# Editing a nanobody against a TNase-like domain of human SND1

The starting design is a 122-residue nanobody (VHH) that sits against a TNase-like domain of human staphylococcal nuclease domain-containing protein 1 (SND1).

Target sequence: TVQRGIIKMVLSGCAIIVRGQPRGGPPPERQINLSNIRAGNLARRAAATQPDAKDTPDEPWAFPAREFLRKKLIGKEVCFTIENKTPQGREYGMIYLGKDTNGENIAESLVAEGLATRREGMRANNPEQNRLSECEEQAKAAKKGMWSE

Starting nanobody: EVQLVESGGGLVQPGGSLTLSCAASGFTFRLYLMAWYRQAPGKKRELVAGINLVGSTGYADSVKGRFTISRDNAKNSVYLQMNSLRAEDTAVYYCAADRNDSNPDGDDFDYWGQGTLVTVSS

Computed backbone of the complex, before any changes:
């Protein structure tokens, strides 16, 4: 089902916190991971429990992807769907600017800018994956983002 | 430096209850997905339960209805309430933390604790 909310925070190029509609108390928050795409990992610190581990820097394009979303989305009204929930509690879905799913699809915009890639190994017959493939081919042809090199 | 320190393990009889705790430091706890994994001798480490930044939870089928994961962001802690314990729940239990990144299907979490032993026996 399609839900509405306001973007509260962008955690990375693929993870977003949406504030939903209130139901008699503080508005509920949802963490939505964007379906069917991969954005780069942001920097991580070494753990004390993992000997020889070292801090890792941002992967290329990870920070630009997060900033693209932050500048585009913070405070905006969106609608979203939840398509999957993993055993670890991660929720996956789609986010669209505006009030319905005819608006700009955020995952597609990232891919079209070369700031995320579609997930490999999926041979789905669904329109969302086909559109992501088209967006990725357009980004490659236009040498956007990660494809500029 | 990042630390995850589990506590609360021990010996318990079948049907008993136990609460595990994990204290976290060295990272911005409220922004991480937290999980409990367990590993029995001779077996692969397996997911037990997870809880995301906003409290959405998931559980392995083998523990649904018996175990409850929770978090307290003010105390940088995650908990596992284990009820109706069975012999097959015997394992070392690990706390894990993952920044909600772009690779959602893996058990490859950013940070792991050293584990706490739970033994369920008569």
């Amino acid at each position: 089902t399609v839900q509405r909310g306001i973007i509260k925070m962008v955690l990375s190029g693929c993870a977003i916190i949406v504030r939903g509609q209130p139901r008699g108390g503080p508005p509920p928050e949802r963490q939505i991971n964007l379906s069917n795409i991969r954005a780069g990992n942001l920097a991580r610190r070494a753990a004390a429990t993992q000997p020889d581990a070292k801090d890792t820097p941002d992967e290329p394009w990870a920070f630009p992807a997060r900033e693209f979303l932050r500048k585009k989305l913070i405070g905006k009204e969106v609608c979203f769907t939840i398509e999957n929930k993993t055993p670890q509690g991660r929720e996956y879905g789609m986010i669209y600017l505006g009030k319905d799913t005819n608006g700009e699809n955020i995952a597609e915009s990232l891919v079209a800018e070369g700031l995320a890639t579609r997930r490999e190994g999926m041979r789905a017959n669904n329109p969302e994956q086909n559109r992501l493939s088209e967006c990725e081919e357009q980004a490659k042809a236009a040498k956007k983002g990660m494809w500029s090199e | 430096e990042v630390q995850l320190v589990e506590s609360g393990g021990g010996l318990v009889q079948p049907g008993g209850s136990l609460t595990l705790s994990c204290a976290a430091s060295g990272f911005t706890f409220r922004l991480y997905l937290m999980a409990w994994y367990r590993q029995a001798p001779g077996k692969k480490r397996e997911l037990v339960a997870g809880i995301n930044l906003v409290g959405s939870t998931g559980y392995a089928d083998s523990v649904k209805g018996r175990f409850t994961i929770s978090r307290d962001n003010a105390k940088n802690s995650v908990y596992l309430q284990m009820n109706s314990l069975r012999a097959e729940d015997t394992a070392v239990y690990y706390c894990a933390a993952d920044r909600n990144d772009s690779n959602p299907d893996g058990d490859d979490f950013d940070y792991w604790g050293q584990g706490t032993l739970v033994t369920v026996s008569s």

Numbering is sequential along each chain, with no antibody scheme, and residues belong to the binder unless marked as the target's. All structures and binding outcomes here are computed predictions, not measurements.

CDR3 supplies much of the interface, with salt bridges from D98 to target R90 and from D101 and D110 to target R44. In CDR1, L33 rests on target Q88 and R90, while L53 and V54 of CDR2 cover target L11 and E29–Q31. Framework residues at both ends of the chain meet the target's A47–T49 loop.

## N103P and P104R

In silico, this CDR3 variant's affinity improves over the starting design. N103 only grazes target R119, whereas P103 lies against target R38 and R119. R104 trades proline's contacts with target Y92 and R119 for target R90, despite a nearby like charge on target R44. Moving the proline may reshape the loop. Both edits are carried forward.

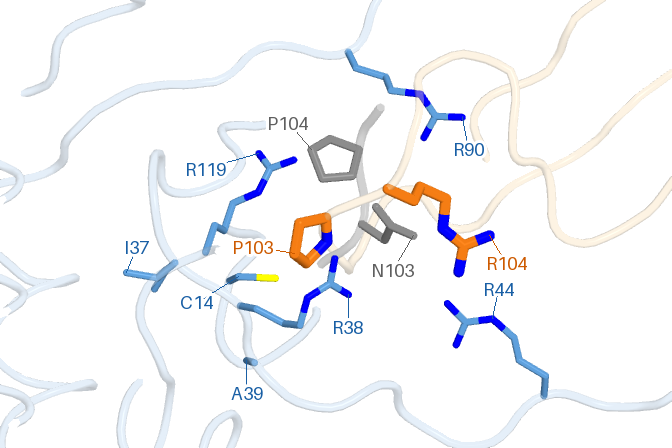
N103P and P104R, with old side chains gray, new ones orange and target residues, including R38, R90 and R119, blue. Here and below, any dashes link polar atoms that lie close in one sampled model; the text follows the consensus of the predictions, so the two can differ.

## L31I, R99Q and G106P

Predicted affinity declines sharply from the best design so far. Position 31 in CDR1 moves from target M9 to target I17, position 99 leaves target A43 and R44 for target L11, and P106 lacks glycine's backbone hydrogen bond to target Q88. N100 also loses bonds to target Q31, N33 and R90, suggesting a disturbed CDR3. The edits are dropped.

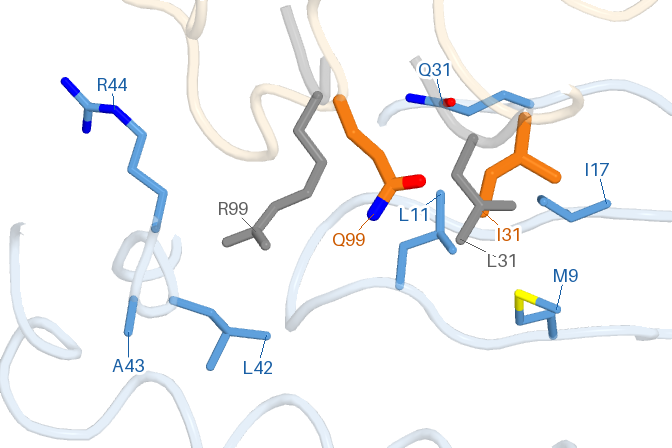
R99Q and L31I with target M9, L11, I17 and R44.

## N100Q and D108Y

Modelled binding strength is far lower than for the best design so far. The longer Q100 still touches target Q31 and R90 but loses asparagine's hydrogen bonds to target N33 and R90. Y108 keeps a backbone bond to target R90 while removing a negative charge near it. Either change could be responsible, and neither is kept.

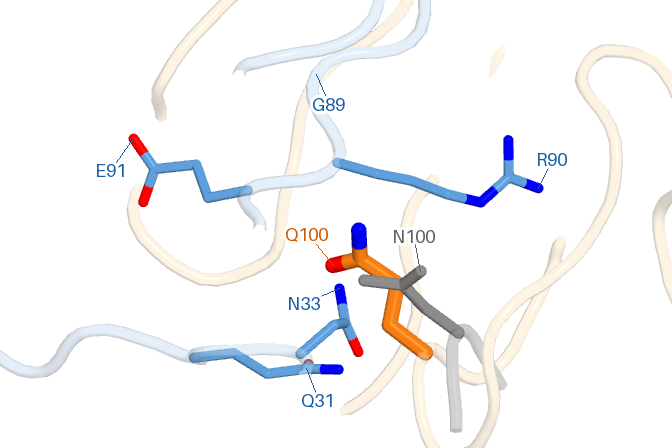
N100Q with target Q31, N33 and R90.

## D101T, D105W and G106W

This variant is predicted to associate about as readily as the best design so far. T101 exchanges the salt bridge with target R44 for packing on target L11 and A15 and a hydrogen bond to target N41. W106 leans on target T86 and P87, while position 105 stays peripheral. Gains and losses may cancel, and the edits are set aside.

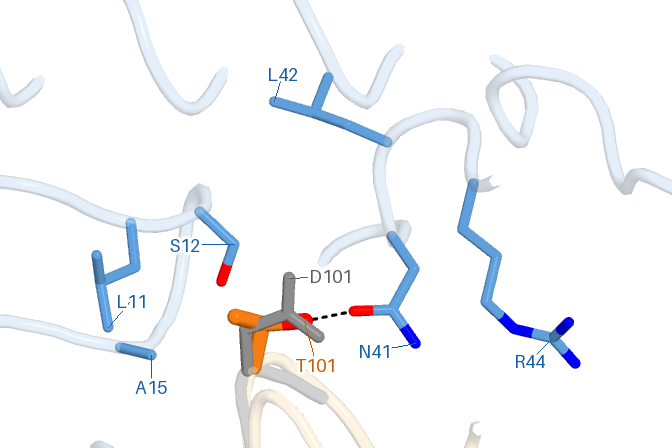
D101T with target L11, A15, N41 and R44.

## F29N and R99Q

These edits are expected to make the nanobody a stronger binder than the best design so far. F29 has no stable target contact, while N29 brushes target A43. Q99 retains arginine's hydrogen bond to the target A43 backbone and its packing on target R44, plausibly with less charge repulsion. Nearby, R30 and Y32 gain contacts with target M9 and L11, respectively. Both edits are carried forward.

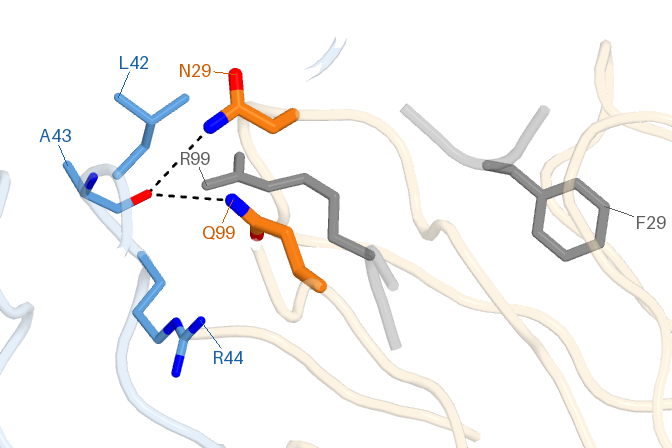
F29N and R99Q with target L42, A43 and R44.

## T57S and D108E

In silico, affinity is on par with the best design so far. Position 57 bonds to target K85 through its backbone, which serine does too. The longer E108 forms a salt bridge with target R90, without evident net benefit. Neither edit is kept.

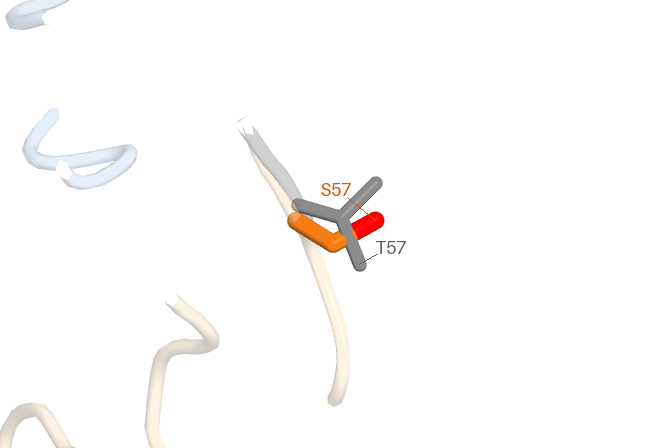
Close-up of T57S.

## Y32V and N100E

Predicted affinity shows no real departure from the best design so far. The small V32 loses tyrosine's contacts with target L11 and A15. E100 may compensate through a salt bridge to target R44 and hydrogen bonds to target S12 and L42. The pair is dropped.

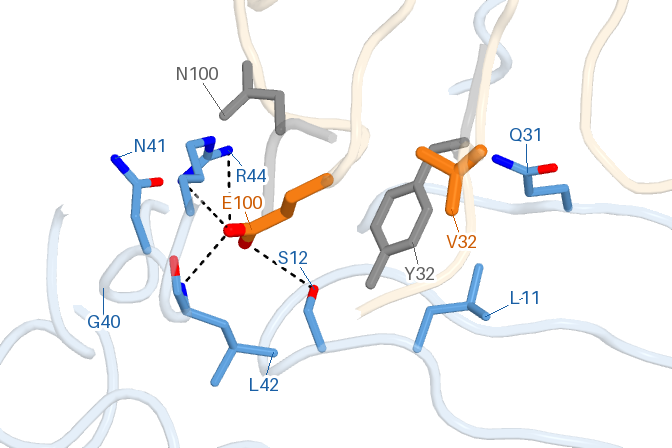
Y32V and N100E with target L11, S12, L42 and R44.

## P103N and R104P

Computed binding strength seems level with the best design so far. Position 103 loosens its contact with target Y92, and P104 returns to target R119. This undoes the first variant's edits, so their advantage appears to depend on the surrounding sequence, though the contacts do not show why. P103 and R104 stay.

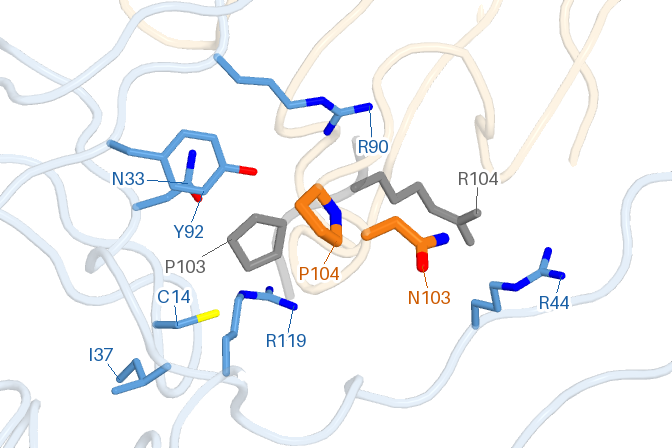
P103N and R104P with target R44, Y92 and R119.

## D101Y and P103A

This variant is predicted to associate less readily than the best design so far. Y101 replaces a loosely engaged aspartate, lying on target R90 and hydrogen bonding to target Y92. A103 leaves target Y92 for target R38 and N41. These new contacts do not explain the decline, although lost negative charge or loop rigidity might. Both edits are discarded.

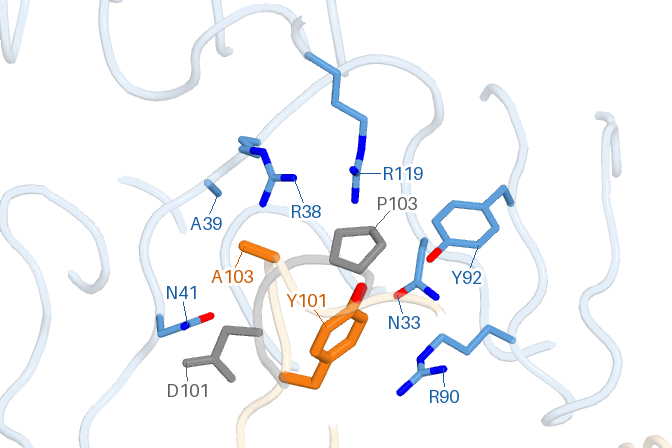
D101Y and P103A with target R38, N41, R90 and Y92.

## N52D and Q99R

These edits are expected to make binding much weaker than for the best design so far, and the pose shifts. D52 gives up packing on target Q31 for a salt bridge with target K85, but lands near the acidic target E91. R99 loses glutamine's hold on target A43 and R44. Like charges may be unfavorable at both sites, and neither edit is kept.

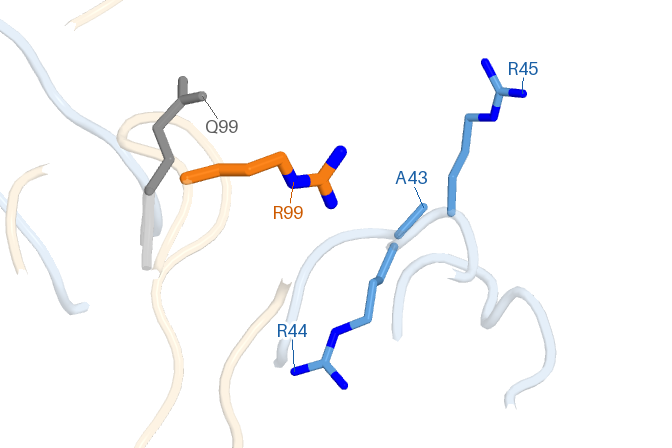
Q99R with target A43, R44 and R45, the old binder laid onto the new pose.

## R30Y, L33I and G106P

In silico, affinity improves slightly over the best design so far. Y30 extends arginine's contact with target M9 to target L11, a nonpolar patch that should suit an aromatic ring. I33 keeps target R90 but releases target Q88. P106 preserves the backbone bond to target R90 and may stiffen CDR3. All three are carried forward, their separate contributions unknown.

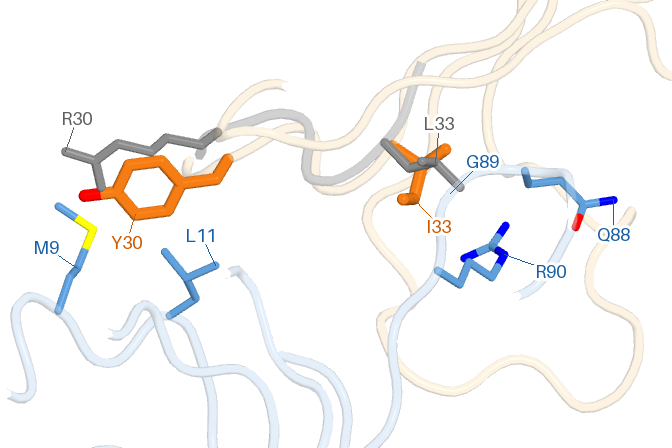
R30Y and L33I with target M9, L11, Q88 and R90.

## V54R and G58Y

Predicted affinity falls steeply from the best design so far, and no reliable pose emerges. V54 normally nestles among target I17, E29, R30 and Q31, while G58 skims target P87 and G89. Larger side chains may not fit this part of the CDR2 interface. The edits are dropped.

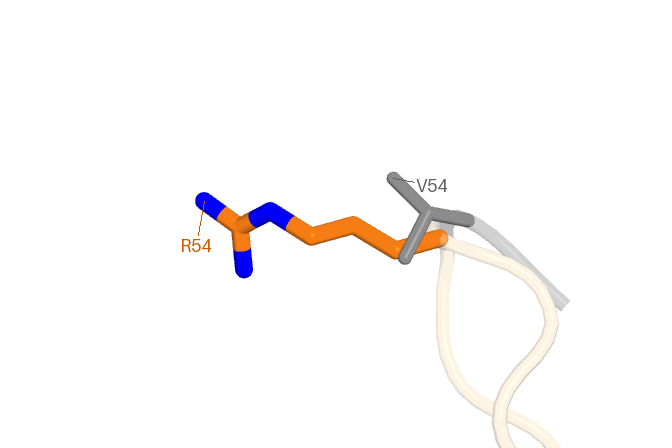
V54R, with the old binder laid onto the new pose.

## Y32H and S56G

Modelled binding strength is about level with the best design so far. Histidine's ring reproduces tyrosine's packing on target L11, and the backbone bond to target Q31 survives. Position 56 makes only glancing contact either way. Neither edit is kept.

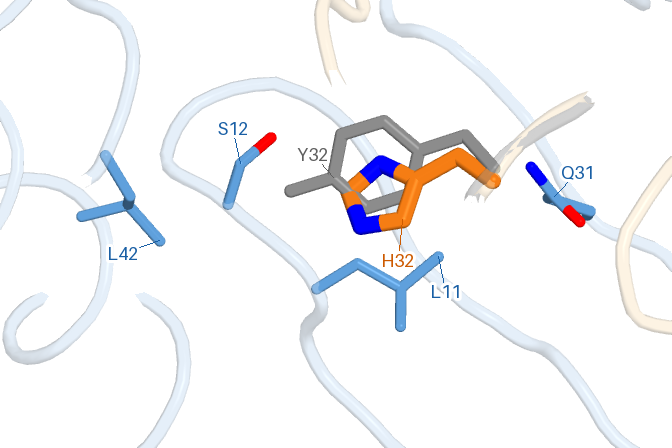
Y32H with target L11, S12 and Q31.

## N100E and D108Q

This variant is predicted to associate far less readily than the best design so far, and it cannot be placed with confidence. Before the edits, N100 hydrogen bonds to target N41 and R90, and D108 lies at the edge of target R90. N100E is tolerated alongside Y32V, so suspicion falls on losing the acid at 108, though the backgrounds differ. Both edits are discarded.

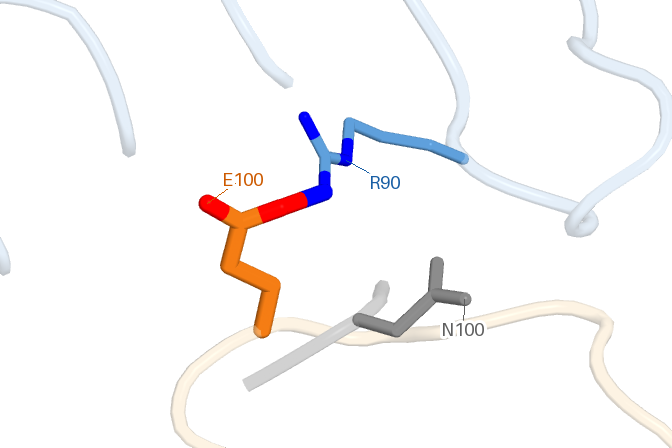
N100E with target R90, the old binder laid onto the new pose.

## N29F and P106G

These reversions are expected to leave binding far weaker than for the best design so far. F29 loses asparagine's hydrogen bond to the target A43 backbone, the pose shifts, and V2 and T28 come off target R45. G106 still bonds to target R90, which hints that position 29 matters more, without isolating it. N29 and P106 stay.

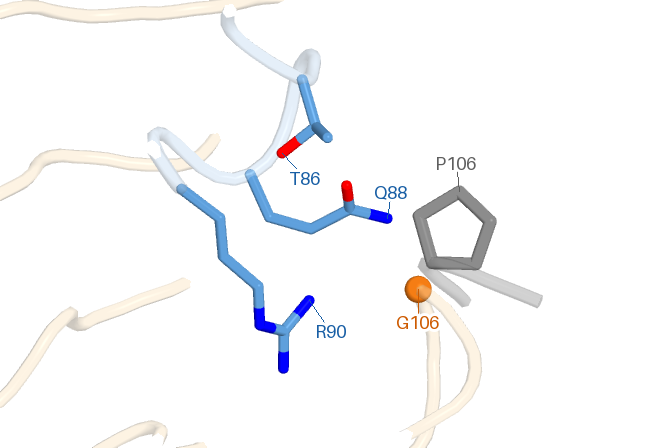
P106G with target T86, Q88 and R90.

## Y32L and Q99E

In silico, affinity is on par with the best design so far. L32 keeps tyrosine's contacts and adds packing on target A15 and Q31. Despite its complementary charge, E99 only grazes target R44, which glutamine rests against. The edits are set aside.

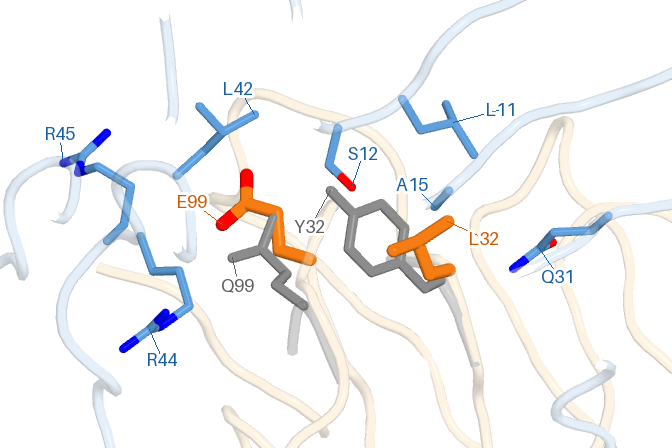
Y32L and Q99E with target L11, A15, Q31 and R44.

## G50K and T57Q

Predicted affinity drops far below the best design so far, with no dependable pose. G50 sits at the fringe of target P87 and Q88, where a long, charged lysine may lack room. Glutamine could also disturb the backbone bond from position 57 to target K85. Neither edit is kept.

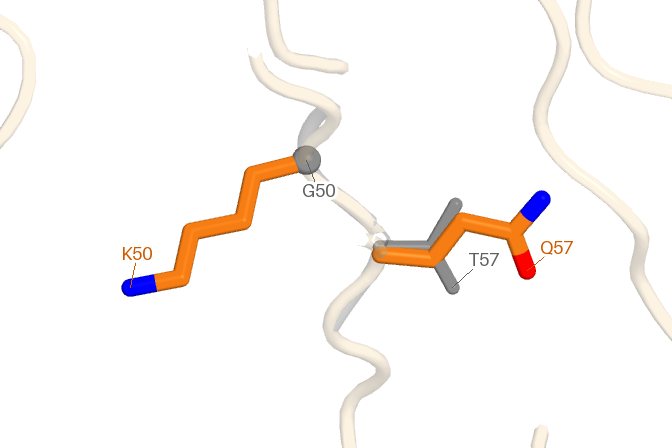
G50K and T57Q, with the old binder laid onto the new pose.

## The final design

The overall best design carries F29N, R30Y, L33I, R99Q, N103P, P104R and G106P. It is predicted to bind far better than the starting design, with a confidently modelled interface.

Final sequence: EVQLVESGGGLVQPGGSLTLSCAASGFTNYLYIMAWYRQAPGKKRELVAGINLVGSTGYADSVKGRFTISRDNAKNSVYLQMNSLRAEDTAVYYCAADQNDSPRDPDDFDYWGQGTLVTVSS

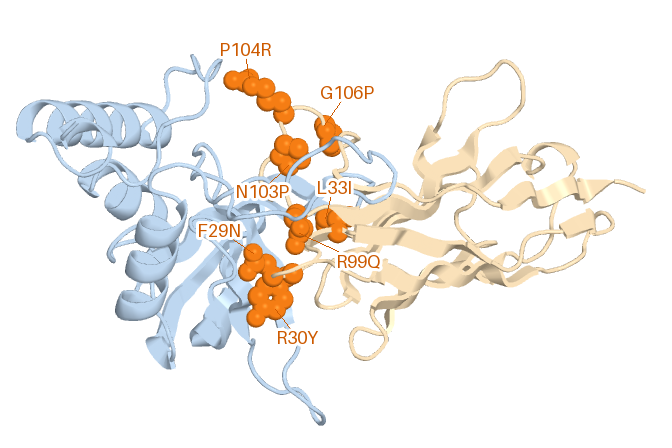
The final complex, with the target pale blue, the binder pale orange and side chains that differ from the start as orange spheres.

## What the predictions favor

Because edits always come in groups, preferences at single positions are inferences. The predictions favor acidic or neutral polar partners around target R44 and R90. D110 and D98 form the respective salt bridges, glutamine or glutamate appears preferable to arginine at 99, and both variants lacking an acid at 108 fare far worse. Extra salt bridges bring no clear gain.

In CDR1, they favor asparagine at 29, bonding to the target A43 backbone, and ring or nonpolar side chains over target M9 and L11. Tyrosine serves at 30, and position 32 tolerates several substitutions. L53 and V54 supply nonpolar packing around target L11, I17 and Q31, while the N-terminus and Y111 hold the target's R45–A48 loop.

The predictions disfavor long or bulky replacements in CDR2 at 50, 54, 57 and 58, an acid at 52 combined with arginine at 99, and phenylalanine at 29 combined with glycine at 106.